Scientist: The target is a Tubby C 2 family protein from Clostridium: MKYILNPRLNSTEPFLLIKDEMGDVCYQIAIPKVAIGEKFYFEDANGNKLFKLKRKLLHVNNTFIIERANEYYGRVKKHVCDSLTEHFDIDTPYGELIAKGDFDDYDFAFYYEDNNIAAKVSKGNCDREENYIVDVIDFNDDGFILACAVIIDIIVHLEEDL

The starting minibinder is: GLEEALKEIFEEMKQMSGRDALVVHIIVGDRFHEEKIKRGRPLTDEDKEEVLKEIIKEIEEKEKQ

The predicted pose of the binder on its target:
């Protein structure tokens, strides 16, 4: 199933909408004013909180914890090794995934250990705002893998100053 | 105070793309952490207000360039 991320241009409410190909809102990202600098939420279209997303500040590692009902549910960690290319290690309730490809150009995928593809990310087409497409191919929780894609996008853009 | 600074940066974030707003959110958290380490103590509301005002100023300066 294909989802379109980051289509929002003007807003007084959620900071990022996630839509299907029909244009219907499926999920959203929210940062309550009192939570600025601490955590943000991945929500369904009705504003029900599905996941709490938190940056783990440890040795400048780009790591995010994903919680469900205030319990550990998963982790996205940027792997910094001798590799010429970056990748992300994803801990999920359904097994481990590796995200690899060209993150700056939105051309990457989430792989199982056997190299089967859970989801693919491709560049969207937008005049003023970069959006991207996540095609969830073989994964049991679309919301979880979409949250992982959002986290990866944040980590990639954190190296850019304000 | 702190509440007003939070309101101000939140209003700045509403004027950004969703990704840029999320990046600012994370930068705020990182700078709070850095200041806590630099000062060797938990941050007061006044300390947090100072950090937020600096980030707001940086956002406004970047918009003028």

All structures and binding outcomes here are computed, with no experiments behind them.

What does Leu22Arg + His25Ala do to the binder?

Colleague: The pair is predicted to be severely damaging, leaving no reliable pose. Both sit on helix 2. Originally, Leu22 nestles among target Ile29, Ile31, Phe40 and Ile154, while His25 hydrogen-bonds to the backbone of target Gly37 and Lys39. Arginine probably buries a charge, and alanine lacks those side-chain bonds.

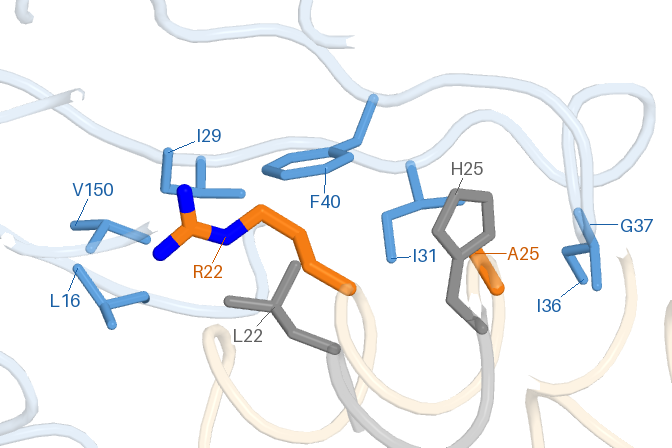
Leu22Arg + His25Ala overlaid on the starting pose near target Ile31 and Phe40, with old side chains gray, new ones orange and target residues blue. The close-ups each come from a single predicted structure, whose polar contacts are dashed; only those that persist from model to model count as bonds in the text.

Scientist: What about Phe10Leu + Arg19Tyr + Leu22Val + Arg31Trp?

Colleague: These are predicted to impair binding sharply, and the pose becomes uncertain. They remove helix 1's aromatic contact with target Phe15 and Ile36, give up Arg19's salt bridges to target Glu130 and Asp153, and shrink Leu22. Blame cannot be assigned to any one.

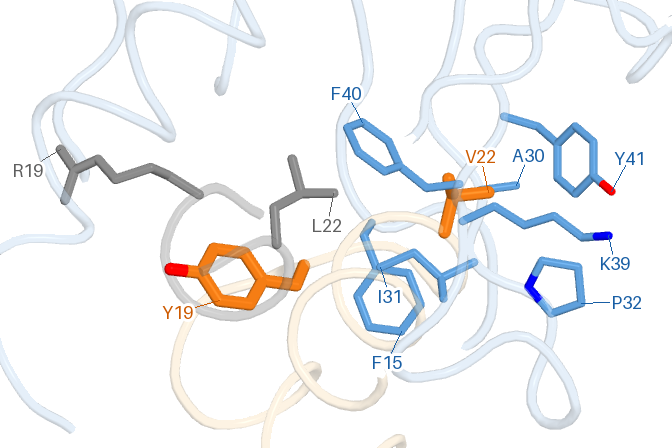
Arg19Tyr + Leu22Val overlaid on the starting pose, with target Phe15, Ile31 and Phe40.

Scientist: And Met13Tyr + His25Phe?

Colleague: Severe damage is predicted, with no dependable placement. Met13, on helix 1, originally rests against target Phe15 and Ile36. A rigid ring may fit poorly there, and phenylalanine cannot make His25's side-chain hydrogen bonds.

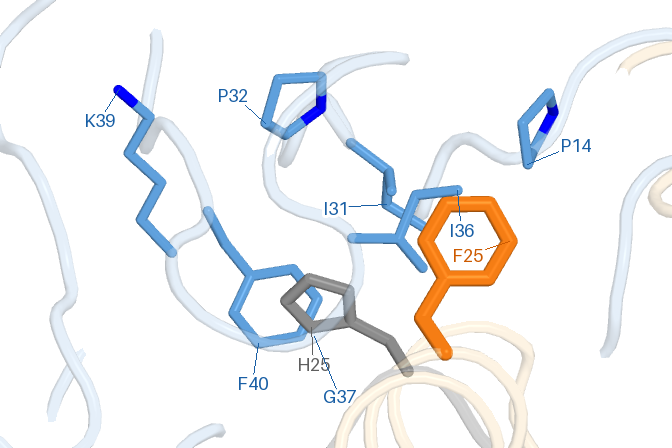
His25Phe beside target Ile31, Gly37 and Lys39.

Scientist: How does Gly18Ala + His25Asn fare?

Colleague: It is predicted to improve binding and becomes the incumbent. On helix 2, Gly18 only grazes the target, whereas Ala18 contacts target Pro7 and Leu16 and forms backbone hydrogen bonds with Pro7 and Leu9. Alanine may also steady the helix. The smaller Asn25 retains the bonds to target Gly37 and Lys39. Either substitution could be responsible.

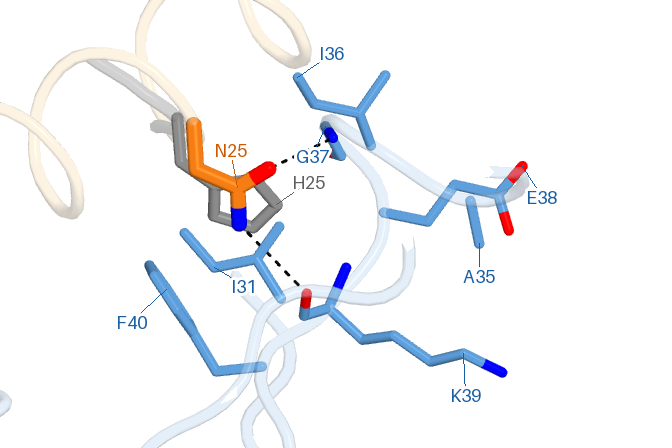
His25Asn with target Gly37, Lys39 and Phe40.

Scientist: What happens with Phe10Asp + Ile26Asp?

Colleague: They are predicted to be highly damaging, and no trustworthy pose emerges. In the incumbent, helix 2's Ile26 lies against target Phe40, Arg55, Phe64 and Leu158. Both substitutions put carboxylates on largely nonpolar surfaces, where shedding water is probably costly.

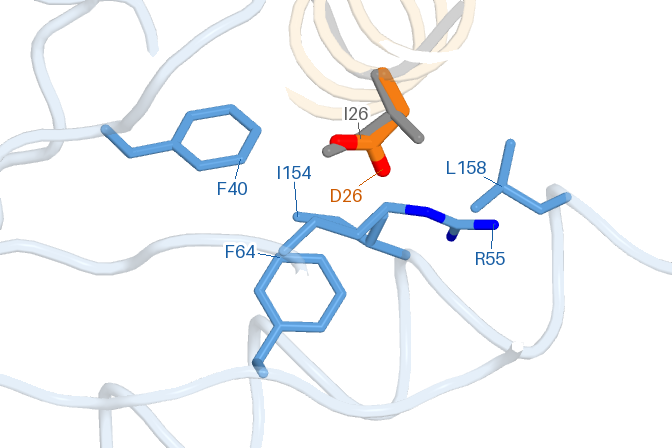
Ile26Asp overlaid on the incumbent's pose, with target Phe40, Arg55 and Phe64.

Scientist: Does Phe10Gln + Asn25Ala change things?

Colleague: It is predicted to impair binding greatly. Gln10 touches only target Lys33, losing Phe15, Ile31 and Ile36. Ala25 keeps target Phe40 but gives up Ile31 and the hydrogen bonds.

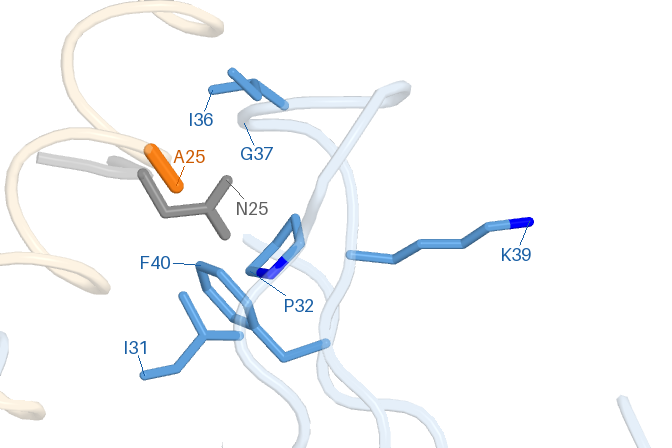
Asn25Ala near target Ile31, Gly37 and Phe40.

Scientist: What of Phe10Tyr + Ile26Val?

Colleague: This pair is predicted to be advantageous and is carried forward. Tyr10 keeps a ring against target Phe15, Lys33 and Ile36 and adds a hydrogen bond to Glu13. Val26 preserves isoleucine's partners. The new bond may help, though it is not tested alone.

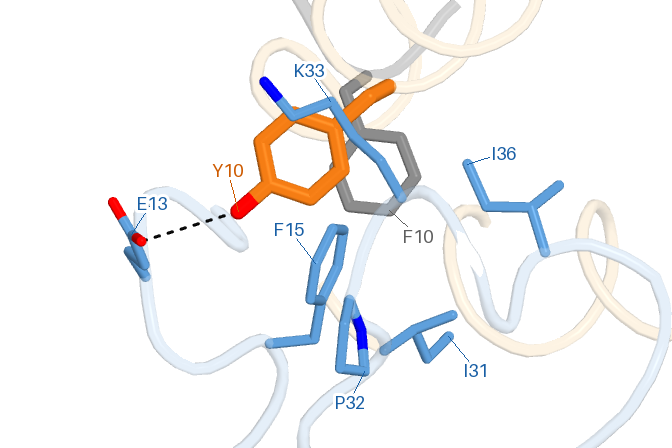
Phe10Tyr with target Glu13, Phe15, Lys33 and Ile36.

Scientist: And Leu22Ala + Val23Glu?

Colleague: Predicted binding is badly impaired, without a credible pose. Alanine probably leaves Leu22's pocket underfilled, while glutamate brings charge to a helix 2 position skirting target Ile154 and Leu158.

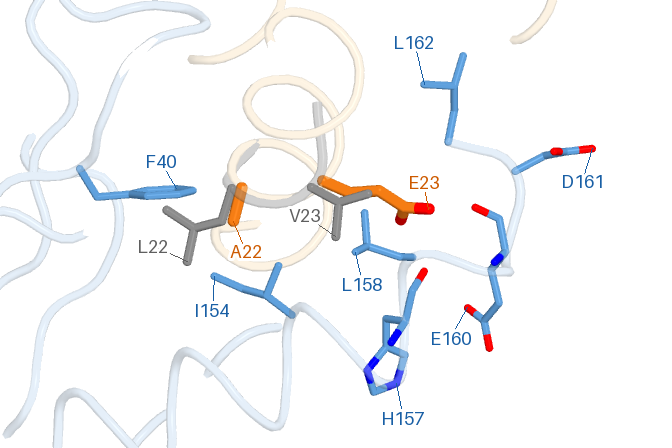
Leu22Ala + Val23Glu overlaid on the incumbent's pose, near target Phe40, Ile154 and Leu158.

Scientist: What does Asp20Ala + His33Tyr bring?

Colleague: It is predicted to be tolerated, and the incumbent stays. On helix 2, position 20 has no lasting target contact either way. Tyr33 keeps target Leu57, bonds to its backbone and reaches Leu58, without a net gain.

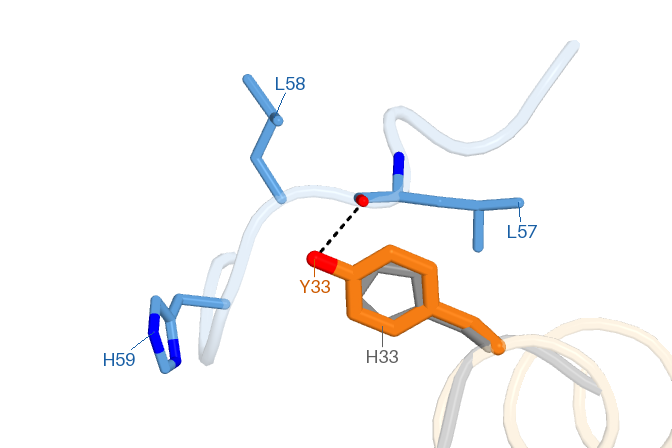
His33Tyr beside target Leu57 and Leu58.

Scientist: How about Asn25Met + Ile59Phe?

Colleague: That is predicted to be damaging. Met25 touches more of the target's Ile36 to Lys39 loop but loses the hydrogen bonds, and Val26 loses target Phe40. On helix 3, Phe59 gives up a marginal contact with target Leu162. Methionine's bulk may disturb the fit.

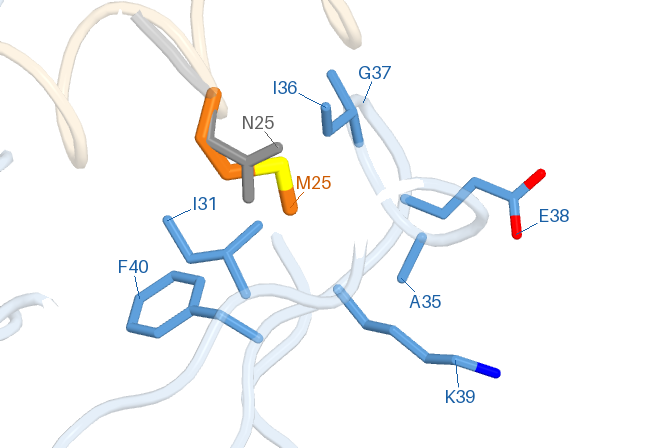
Asn25Met with target Ile36, Gly37, Lys39 and Phe40.

Scientist: What follows from Ile9Val + Ser17Glu + Leu22Lys + Ile59Ser?

Colleague: Heavy damage is predicted, and the placement is unreliable. Charge in Leu22's pocket is a plausible cause, but the round also trims Ile9, which touches target Ile36, and alters the loop residue beside target Arg8.

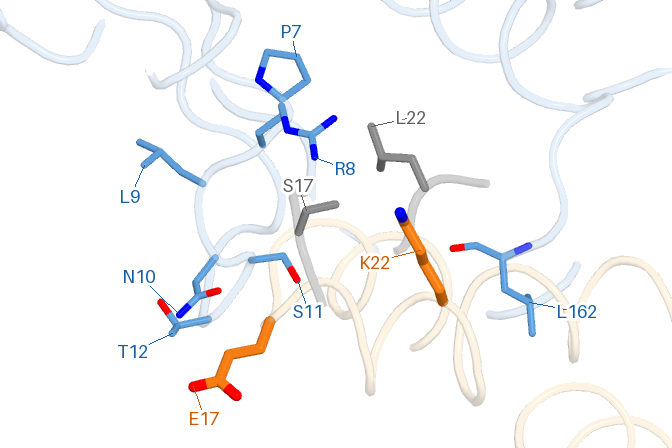
Ser17Glu + Leu22Lys overlaid on the incumbent's pose, with target Pro7, Arg8 and Leu9.

Scientist: And Arg19Val + Gly29His?

Colleague: The pair is predicted to be tolerated, so nothing is adopted. On helix 2, Val19 loses the salt bridge to target Asp153 and the hydrogen bond to Tyr106, but avoids the like charge of Arg8. His29 newly bonds to target Arg55's backbone. Gains and losses may cancel.

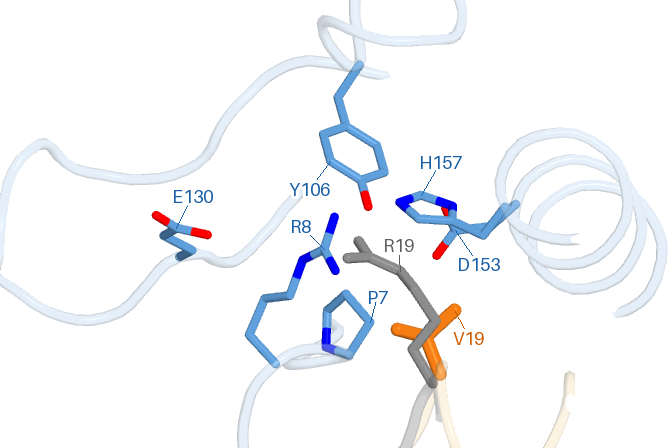
Arg19Val among target Arg8, Tyr106 and Asp153.

Scientist: What about Leu6Gln + Lys7Gln?

Colleague: Predicted binding is essentially unchanged, and the incumbent stands. On helix 1, Gln6 trades target Ile36 for Lys33, to which Gln7 adds a hydrogen bond. This edge seems to accept polar residues.

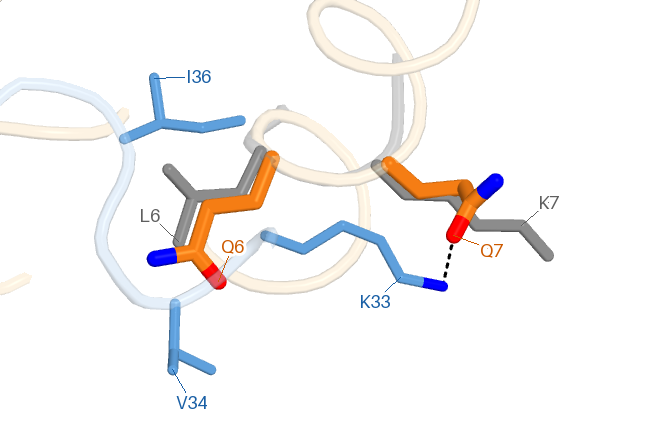
Leu6Gln + Lys7Gln near target Lys33, Val34 and Ile36.

Scientist: How does Ser17Asn + Ala18Val + Arg19Tyr + Val26Lys do?

Colleague: It is predicted to be very damaging. Asn17 and Val18 retain their contacts, and Tyr19 swaps a salt bridge for a hydrogen bond. Lys26, however, loses valine's packing and sits near the positive target Arg55, while Leu22 loses target Ile29 and Phe40. That makes lysine the likeliest culprit.

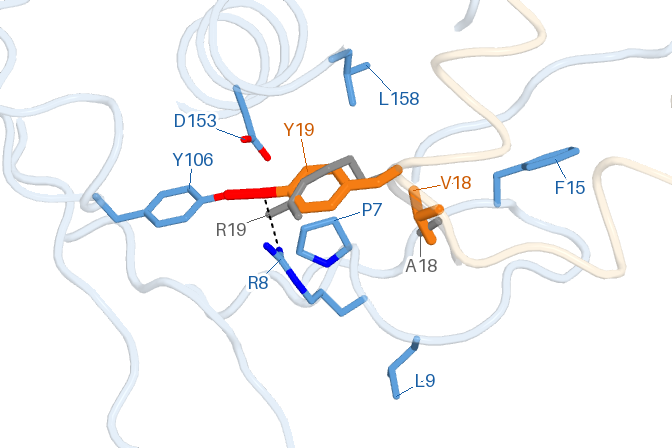
Ala18Val + Arg19Tyr with target Pro7, Tyr106 and Asp153.

Scientist: And Tyr10Gln + Val26Phe?

Colleague: These are predicted to impair binding substantially. Phe26 reaches more of the target, but Gln10 loses target Glu13, Phe15 and Ile36, and Leu6 and Ile9 also leave Ile36. Helix 1 appears to loosen, though phenylalanine's bulk could contribute.

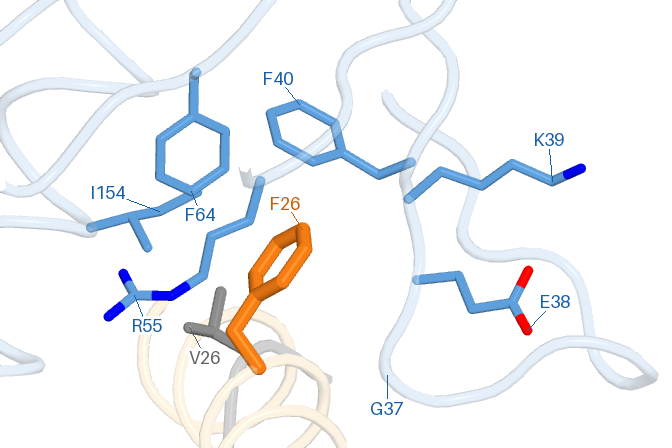
Val26Phe among target Phe40, Arg55, Phe64 and Ile154.

Scientist: What does Ser17Gly + Asn25Ala do?

Colleague: It is predicted to be tolerated, leaving the incumbent in place. Gly17 only brushes target Arg8. Ala25 keeps target Phe40 and bonds to Gly37 through its own backbone. Asparagine therefore looks dispensable, pointing to glutamine as the main problem in Phe10Gln + Asn25Ala.

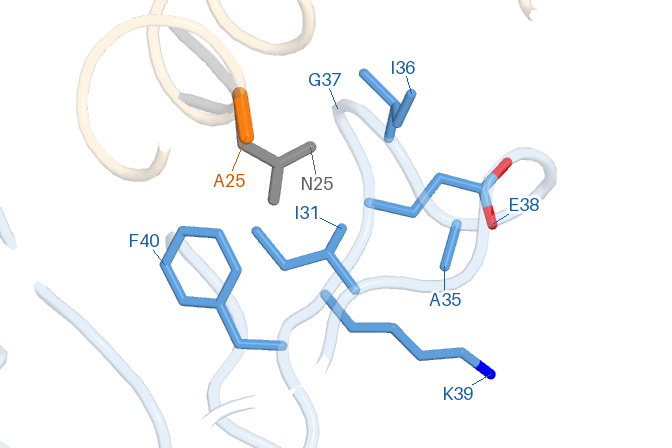
Asn25Ala beside target Gly37, Lys39 and Phe40.

Scientist: What about Ile9Leu + Leu22Phe + Val23Asn + Asp30Ser?

Colleague: They are predicted to improve binding, giving a new incumbent. Leu9 keeps target Ile36. Phe22 retains leucine's partners and adds target Leu16, plausibly filling the pocket better. Asn23 hydrogen-bonds to target Glu159's backbone, and helix 2's Ser30 replaces a salt bridge to target Arg55 with a hydrogen bond. Their separate effects are unknown.

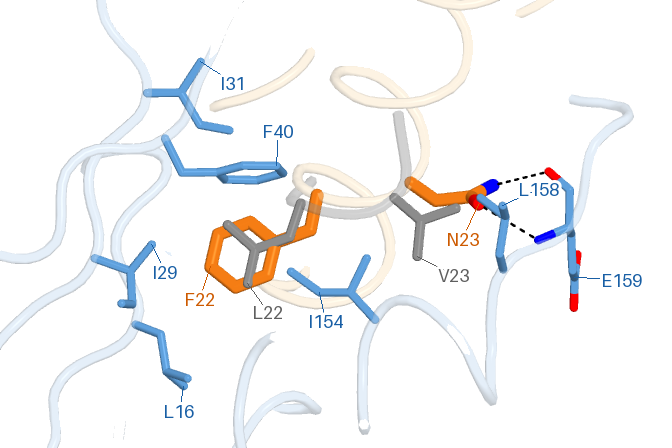
Leu22Phe + Val23Asn with target Leu16, Phe40, Ile154 and Glu159.

Scientist: Which design is best overall?

Colleague: That one, which is predicted to bind far better than the start: GLEEALKELYEEMKQMSARDAFNVNVIVGSRFHEEKIKRGRPLTDEDKEEVLKEIIKEIEEKEKQ

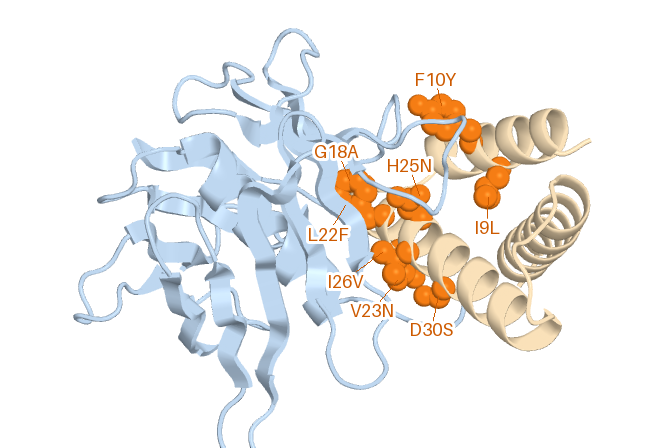
The final complex, with the target pale blue, the binder pale orange and side chains differing from the start as orange spheres.

Scientist: So what does this target want?

Colleague: The predictions favor a large hydrophobic residue at binder position 22, against target Ile29, Ile31, Phe40 and Ile154, with valine or isoleucine at 26 beside it. They favor an aromatic at 10, near target Lys33 and Ile36. Position 25 suits a compact residue such as asparagine, and alanine at 18 sits well against target Pro7. Polar groups fit the rim, as at 23 and 30, while 6, 7, 17, 19 and 33 allow some variation.

Avoid charge at 22 or 26, shrinking 22, losing the ring at 10, and bulky nonpolar residues at 25. Each appears only in designs predicted to bind worse, although always alongside other substitutions.